The starting design was a 64-residue helical minibinder directed against an RTX toxin-activating lysine-acyltransferase from Tistrella. All structures and binding effects described here were computed rather than measured.

Target sequence: MTVDENATATTPPADATPAEETVAGTDETRHETENRHETENRHETLAALVGGIALLMAGTPSHRHLSMADLEWLVLPAIARRQIRVFRARGRAAAYASWAFLTEEAEQRLLGAEPRLKPEDWQSGDRAWIIDLIAPRQLFDAALTELRRGPLAGRRVFLRLPAPGGGFETRIFEALPPAGATDSSAA

Starting binder sequence: NELDKLGLSDEELAARLKSLVPEFKAWYAKKYGVSLEENEKITGEKVSPEEFALFAYENYIGKR

In silico complex, binder last:
Amino acid sequence: MTVDENATATTPPADATPAEETVAGTDETRHETENRHETENRHETLAALVGGIALLMAGTPSHRHLSMADLEWLVLPAIARRQIRVFRARGRAAAYASWAFLTEEAEQRLLGAEPRLKPEDWQSGDRAWIIDLIAPRQLFDAALTELRRGPLAGRRVFLRLPAPGGGFETRIFEALPPAGATDSSAA
Amino acid sequence: NELDKLGLSDEELAARLKSLVPEFKAWYAKKYGVSLEENEKITGEKVSPEEFALFAYENYIGKR
């Protein structure tokens, strides 16, 4: 139940063979770095976050063909805009999502033969796209719903999935209200 | 959101992210004796994000 059954949603899909997980958290962290280095410790935590996402992608069949260069356009801009969600199990990234708000032009480039987003595309328009959703099969629907009721609440949401006969299909999910909030959203 | 726990401003986050790729490439070149770009030309295969995970492990998670 731990691997292989990850459902994925991305523009360039790939084969479905998981790799081994190797990222390990350690409980022997030296917490007594000098106070002047607390900002450097946060930078180190960011590298670990990106590494965890990279490992999850490398272990996900639809993402195994992606390169380090692909990480730069597909992941880093989403992080820079805080348009990601990471779900952890046992200290490791077990699921990952990213989203963008695209213009029609950027959407057409995403759906084209060589999908690519520029950094400025990620928040350029009002079409809400889930760019990646990597999650265990059992958690995929819950993760999708969390996005639709959180960062994407009130918006129609687009998601591209592999089609059974090859190629891709775009799934469209109607707007949902925010989780547990009615009055604060109206303000 | 896990990113909010980092305590970085938007500008600091963007700057740190921009520095990570050059830092990784420098680590790669030191570890393997060839640059990432040279290796891709020689082998005809692009470098996997797994190498970034190893970089993060050696420099930020497992190395002390």

The binder lay along the target helix spanning Leu46 to Ala58. On one side, the binder's Leu3, Leu13 and Leu17 gathered around the target's Ile79, while its Asp4 and Asp10 formed salt bridges with the target's Arg82. On the other, the binder's Phe24 and Phe52 met the target's Met68. Each variant was compared with its parent, the best design up to that point, beginning with this one.

## Variant 1: N1D/L13F

Predicted affinity decreased sharply with N1D/L13F. In the parent, the binder's Asn1 had hydrogen-bonded to the backbone of the target's Ile84, and Leu13 of helix 2 had nestled among the target's Leu46, Ile79, Ala80 and Arg82. The variant could not be placed reliably. Phenylalanine may have been too bulky, although aspartate also lacks asparagine's side-chain hydrogen-bond donor.

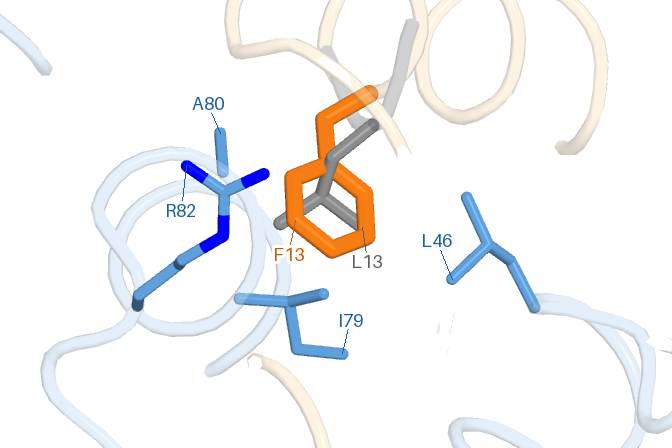
L13F beside the target's Leu46, Ile79, Ala80 and Arg82, with the old side chain in gray, the new one in orange and target residues in blue. Dashes in these pictures mark polar contacts in a single prediction; only those that persist from model to model count as bonds in the text.

## Variant 2: L3K/V47L

The L3K/V47L variant ranked far worse, and its position on the target was uncertain. Leu3, in the binder's first helix, had rested against the target's Leu49, Ile79, Arg82 and Ile84. Lysine would bring positive charge to a largely nonpolar patch beside an arginine. That seems the likelier problem, since the binder's loop residue Val47 had bonded to the target's Met68 through backbone atoms, which leucine shares.

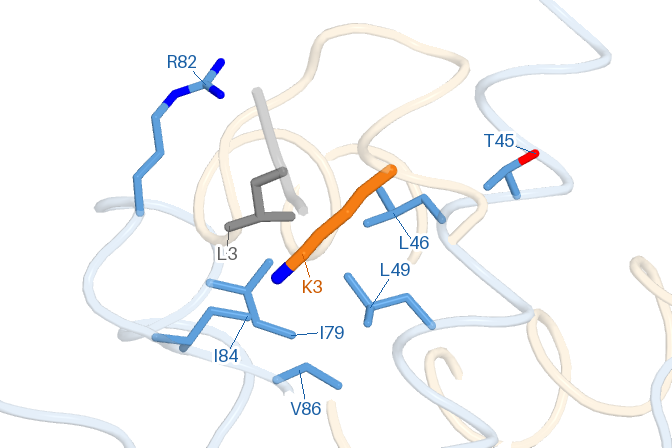
L3K, overlaid on the parent's pose, near the target's Leu49, Ile79, Arg82 and Ile84.

## Variant 3: L17A/F24Y

L17A/F24Y was strongly disfavored by the calculation. Both positions lay in the binder's helix 2, where Leu17 had covered the target's Leu46, Ile79 and Ala80, and Phe24 had touched its Met68. No dependable complex emerged. Alanine could have left a cavity, or the tyrosine hydroxyl could have been buried without a partner.

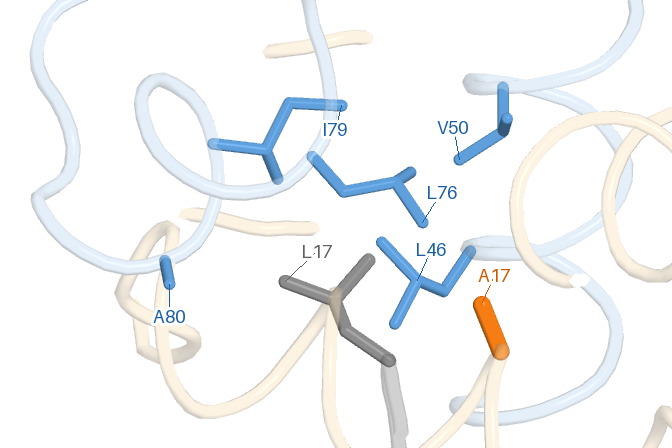
L17A, superimposed on the parent's pose, with the target's Leu46, Ile79 and Ala80.

## Variant 4: D4E/S9W

The pair D4E/S9W was predicted to be severely damaging and gave no convincing binding mode. The binder's Asp4 had paired with the target's Arg82, which the loop residue Ser9 only grazed. Glutamate keeps the charge but reaches farther, and tryptophan could crowd the loop or displace the arginine. These modest original contacts did not settle the cause.

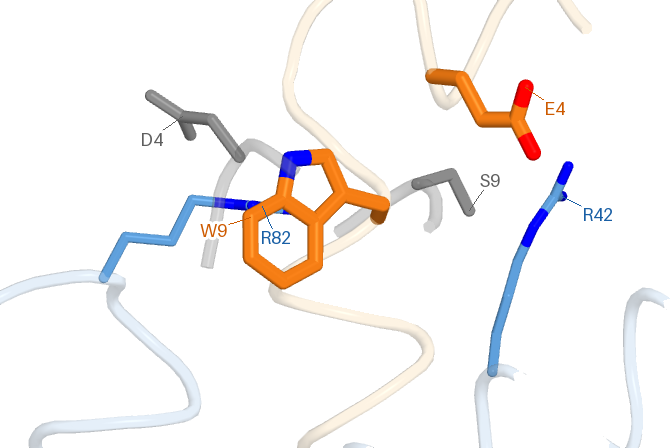
D4E and S9W, overlaid on the parent's pose, beside the target's Arg42 and Arg82.

## Variant 5: K46N/F52Y

With K46N/F52Y, the design ranked lower. The binder's Asn46 still touched the target's Ser67, and Tyr52 in helix 4 kept the phenylalanine's contacts with the target's Val50, Gly51, Met68 and Leu71. Elsewhere, the binder's Leu20 lost the target's Leu46. With so little rearranged, one possible explanation was the cost of putting a hydroxyl in nonpolar surroundings.

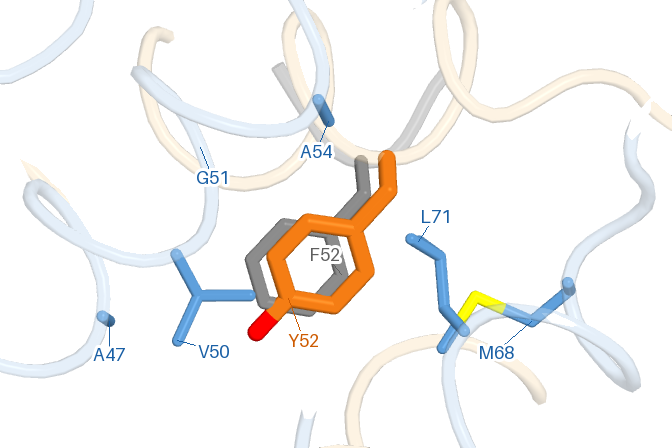
F52Y among the target's Val50, Gly51, Met68 and Leu71.

## Variant 6: L20S/F24Y

A large decrease in predicted affinity followed L20S/F24Y, and the binder's placement became unreliable. Its Leu20 had lain over the target's Leu46 and Ala47, a surface that small, polar serine would cover poorly. However, F24Y had also appeared in variant 3, so the tyrosine beside the target's Met68 could have contributed to both results.

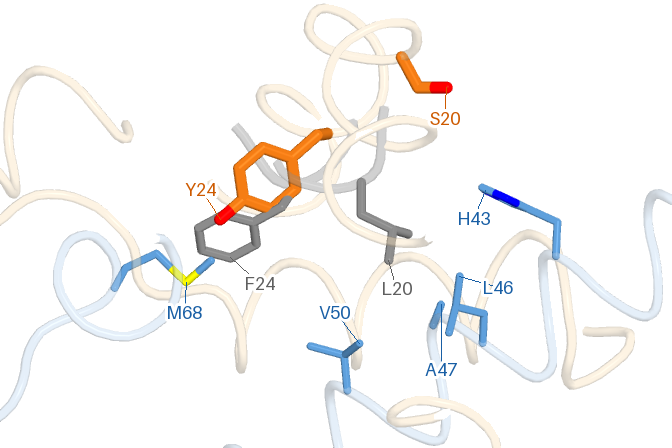
L20S and F24Y, superimposed on the parent's pose, with the target's Leu46, Ala47 and Met68.

## Variant 7: L13A/L20A

The double alanine variant L13A/L20A ranked much lower and had no well-defined pose. Both binder leucines had touched the target's Leu46 from helix 2. Because alanine favors helices, lost nonpolar packing was a more plausible cause than a broken helix, though the share of each position remained unknown.

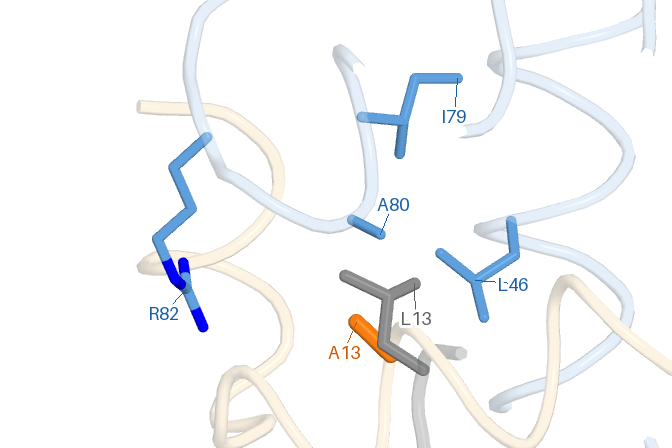
L13A facing the target's Leu46, Ile79, Ala80 and Arg82.

## Variant 8: V34I/P49L

V34I/P49L was predicted to be advantageous and became the new parent. The binder's loop position 34 made no consistent target contact with either side chain. In helix 4, Pro49 had touched the target's Ala54, Leu66 and Ser67; leucine kept these and extended to Met57, Ala58 and Leu71. The binder's Leu20 also shifted from the target's Leu46 to Val50. Fuller occupation of the hydrophobic hollow by leucine probably explained the gain, although an indirect effect of Ile34 could not be excluded.

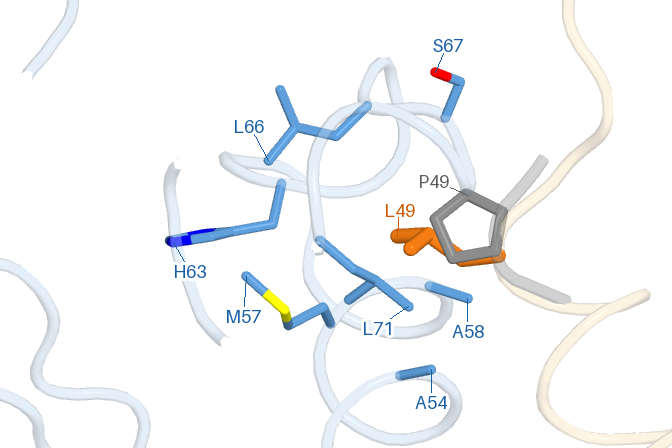
P49L amid the target's Ala54, Met57, Ala58, Leu66, Ser67 and Leu71.

## Variant 9: D10S/F24A

The calculation disfavored D10S/F24A relative to the new parent. The binder's Ser10 lost the salt bridge to the target's Arg82, and Ala24 scarcely reached the target's Met68. The binder's Leu36 and Val47 gained contact with that methionine, but apparently did not make up for the missing ring, the missing charge, or both.

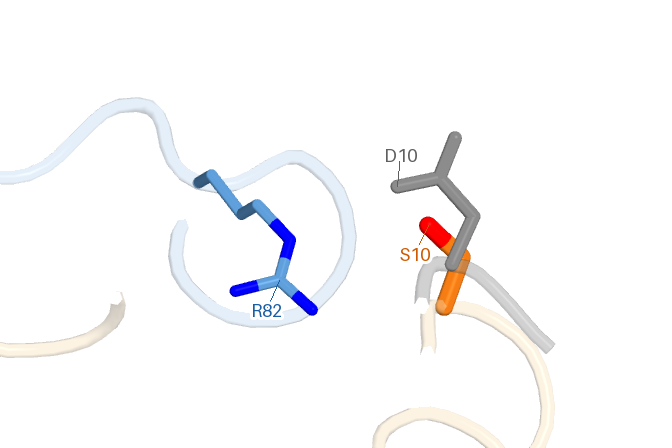
D10S next to the target's Arg82.

## Variant 10: E2D/D10E

E2D/D10E was predicted to be tolerated, ranking about level with the parent, which was retained. The binder's shorter Asp2 gave up packing against the target's Val86 and Arg88, along with the salt bridge to the latter, while Glu10 only brushed the target's Arg82. These ion pairs therefore seemed dispensable, perhaps because water competes for exposed charges. By inference, F24A was the likelier liability in variant 9.

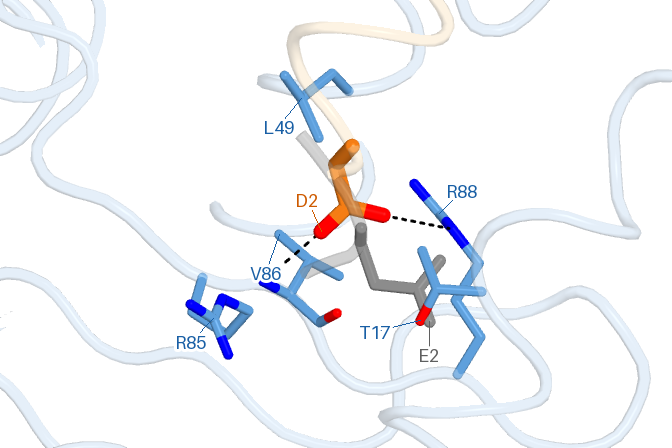
E2D near the target's Val86 and Arg88.

## Variant 11: V21E/L49F

Combining V21E with L49F made the design rank far worse, without a trustworthy pose. The binder's Val21 had contacted the target's Met68 and Glu72, so glutamate would put like charges close together. At binder position 49, a rigid aromatic ring may have overfilled the hollow that leucine occupied. Either change could account for the result.

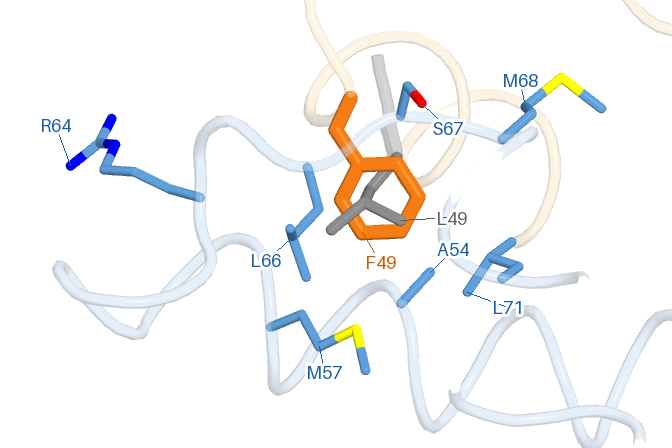
L49F with the target's Ala54, Met57, Leu66, Ser67 and Leu71.

## Variant 12: E50I/F52A

Predicted affinity decreased for E50I/F52A. The binder's Ile50 touched the target's Ala58 as glutamate had, whereas Ala52 lost the target's Val50 and barely reached Gly51, Met68 and Leu71. The binder's N-terminal segment gained backbone hydrogen bonds to the target's Arg42 and Arg82, evidently without compensating. The space vacated by the phenylalanine ring was the most probable cause.

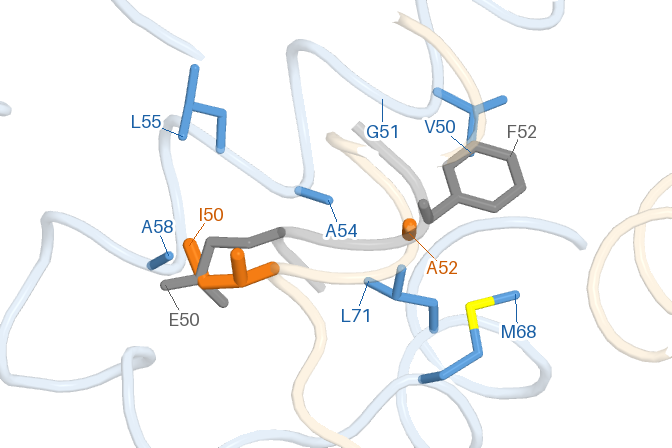
E50I and F52A facing the target's Val50, Gly51, Ala58, Met68 and Leu71.

## Variant 13: V47T/E50M

V47T/E50M left predicted affinity essentially unchanged and was not carried forward. The binder's Thr47 preserved the backbone hydrogen bond to the target's Met68, and Met50 still lay against the target's Ala58. Nearby, the binder's Leu49 lost Ala58 but gained a backbone bond to the target's Leu66. That a nonpolar residue was accepted at position 50 supported the suspicion of F52A in variant 12.

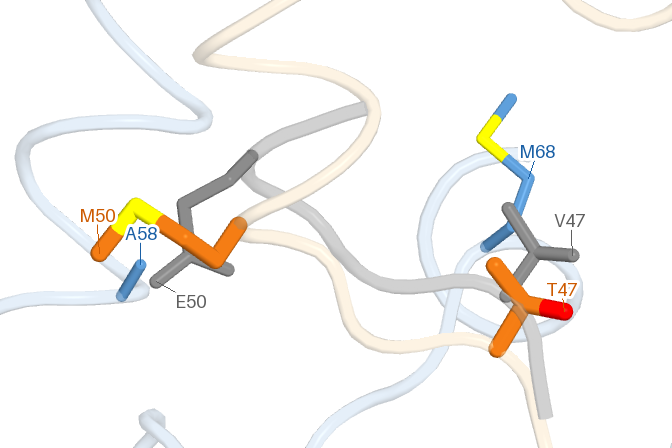
V47T and E50M beside the target's Met68 and Ala58.

## Variant 14: L8I/I61T

The L8I/I61T variant ranked about the same, so the parent stayed. In the binder's first loop, Ile8 retained both the packing against the target's Arg42 and the backbone hydrogen bond to Arg82. Thr61, late in helix 4, no longer held the target's Ala48, suggesting that this peripheral contact contributed little.

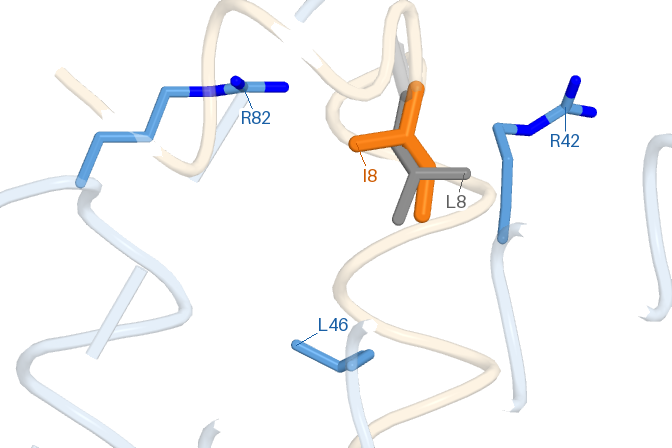
L8I near the target's Arg42, Leu46 and Arg82.

## Variant 15: L3D/L20F

L3D/L20F was predicted to be highly damaging. The binder's Asp3 abandoned the target's Ile79, Arg82 and Ile84, and the neighboring Glu2 and Asp4 lost their salt bridges to the target's Arg88 and Arg82. The binder's Phe20, in contrast, added the target's Leu46 and Leu76 to its existing partners, Ala47 and Val50. Although crowding by that ring remained possible, this variant and variant 2 together suggested that charge of either sign was unsuitable at position 3.

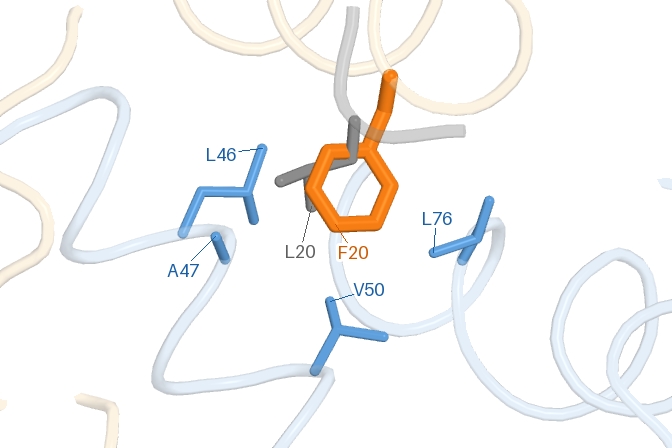
L20F against the target's Leu46, Ala47, Val50 and Leu76.

## Variant 16: L17Q/I61V

The calculation strongly disfavored L17Q/I61V. The binder's Gln17 kept the target's Ile79 and Ala80 and hydrogen-bonded to the backbone of Leu76, but lost Leu46. The binder's Val61 let go of the target's Ala48, a loss that had been tolerated in variant 14. Glutamine was thus the likelier cause, its new bond probably failing to repay the burial of a polar amide.

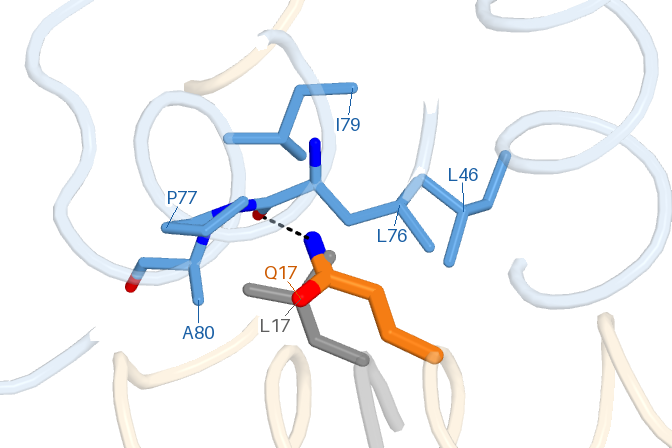
L17Q among the target's Leu46, Leu76, Ile79 and Ala80.

## Variant 17: P22E/E50R

Predicted affinity increased with P22E/E50R, and both substitutions were kept. The binder's Arg50 replaced simple packing on the target's Ala58 with a hydrogen bond to its backbone, despite approaching the like-charged Arg64 of the target. Binder position 22 made no steady target contact before or after, but removing proline may have regularized helix 2, where the adjacent Glu23 gained a hydrogen bond to the target's His43. The contributions of the two substitutions could not be separated.

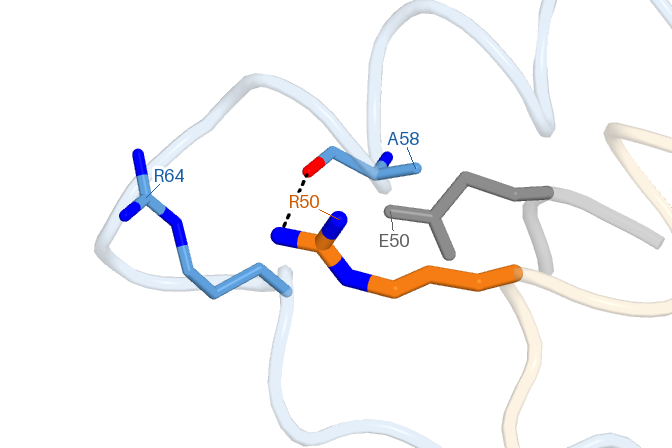
E50R near the target's Ala58 and Arg64.

## The resulting design

The best design overall carried P22E/V34I/P49L/E50R. It ranked far better than the starting design, and its interface was predicted with confidence.

Final binder sequence: NELDKLGLSDEELAARLKSLVEEFKAWYAKKYGISLEENEKITGEKVSLREFALFAYENYIGKR

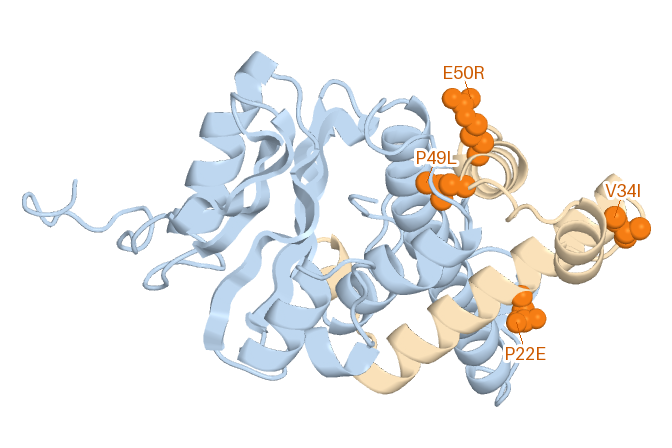
The final complex, with the target in pale blue, the binder in pale orange and the side chains that differ from the start as orange spheres.

## What the predictions favor

Because substitutions came in pairs, these preferences are inferences. The predictions favored hydrophobic side chains of matched size on two patches of the target. The first, around the target's Leu46, Ile79, Ala80 and Ile84, was served by leucines at binder positions 3, 13 and 17, with Leu20 alongside. The second, around the target's Ala54, Met57, Met68 and Leu71, was served by the binder's Val21, Phe24, Leu49 and Phe52. Variants that shortened these residues to alanine, made them polar or charged, or enlarged leucine to phenylalanine all ranked lower, and so are best avoided.

At the margins, the predictions favored Arg50 together with Glu22 in the binder, and were permissive at positions 2, 8, 10, 47 and 61. The backbone bonds from binder positions 8 and 47 to the target's Arg82 and Met68 survived conservative changes, while the binder's Asp4 and small Ser9 are more safely left in place. Overall, the calculation favored close nonpolar packing in the core, with polar groups kept to the rim.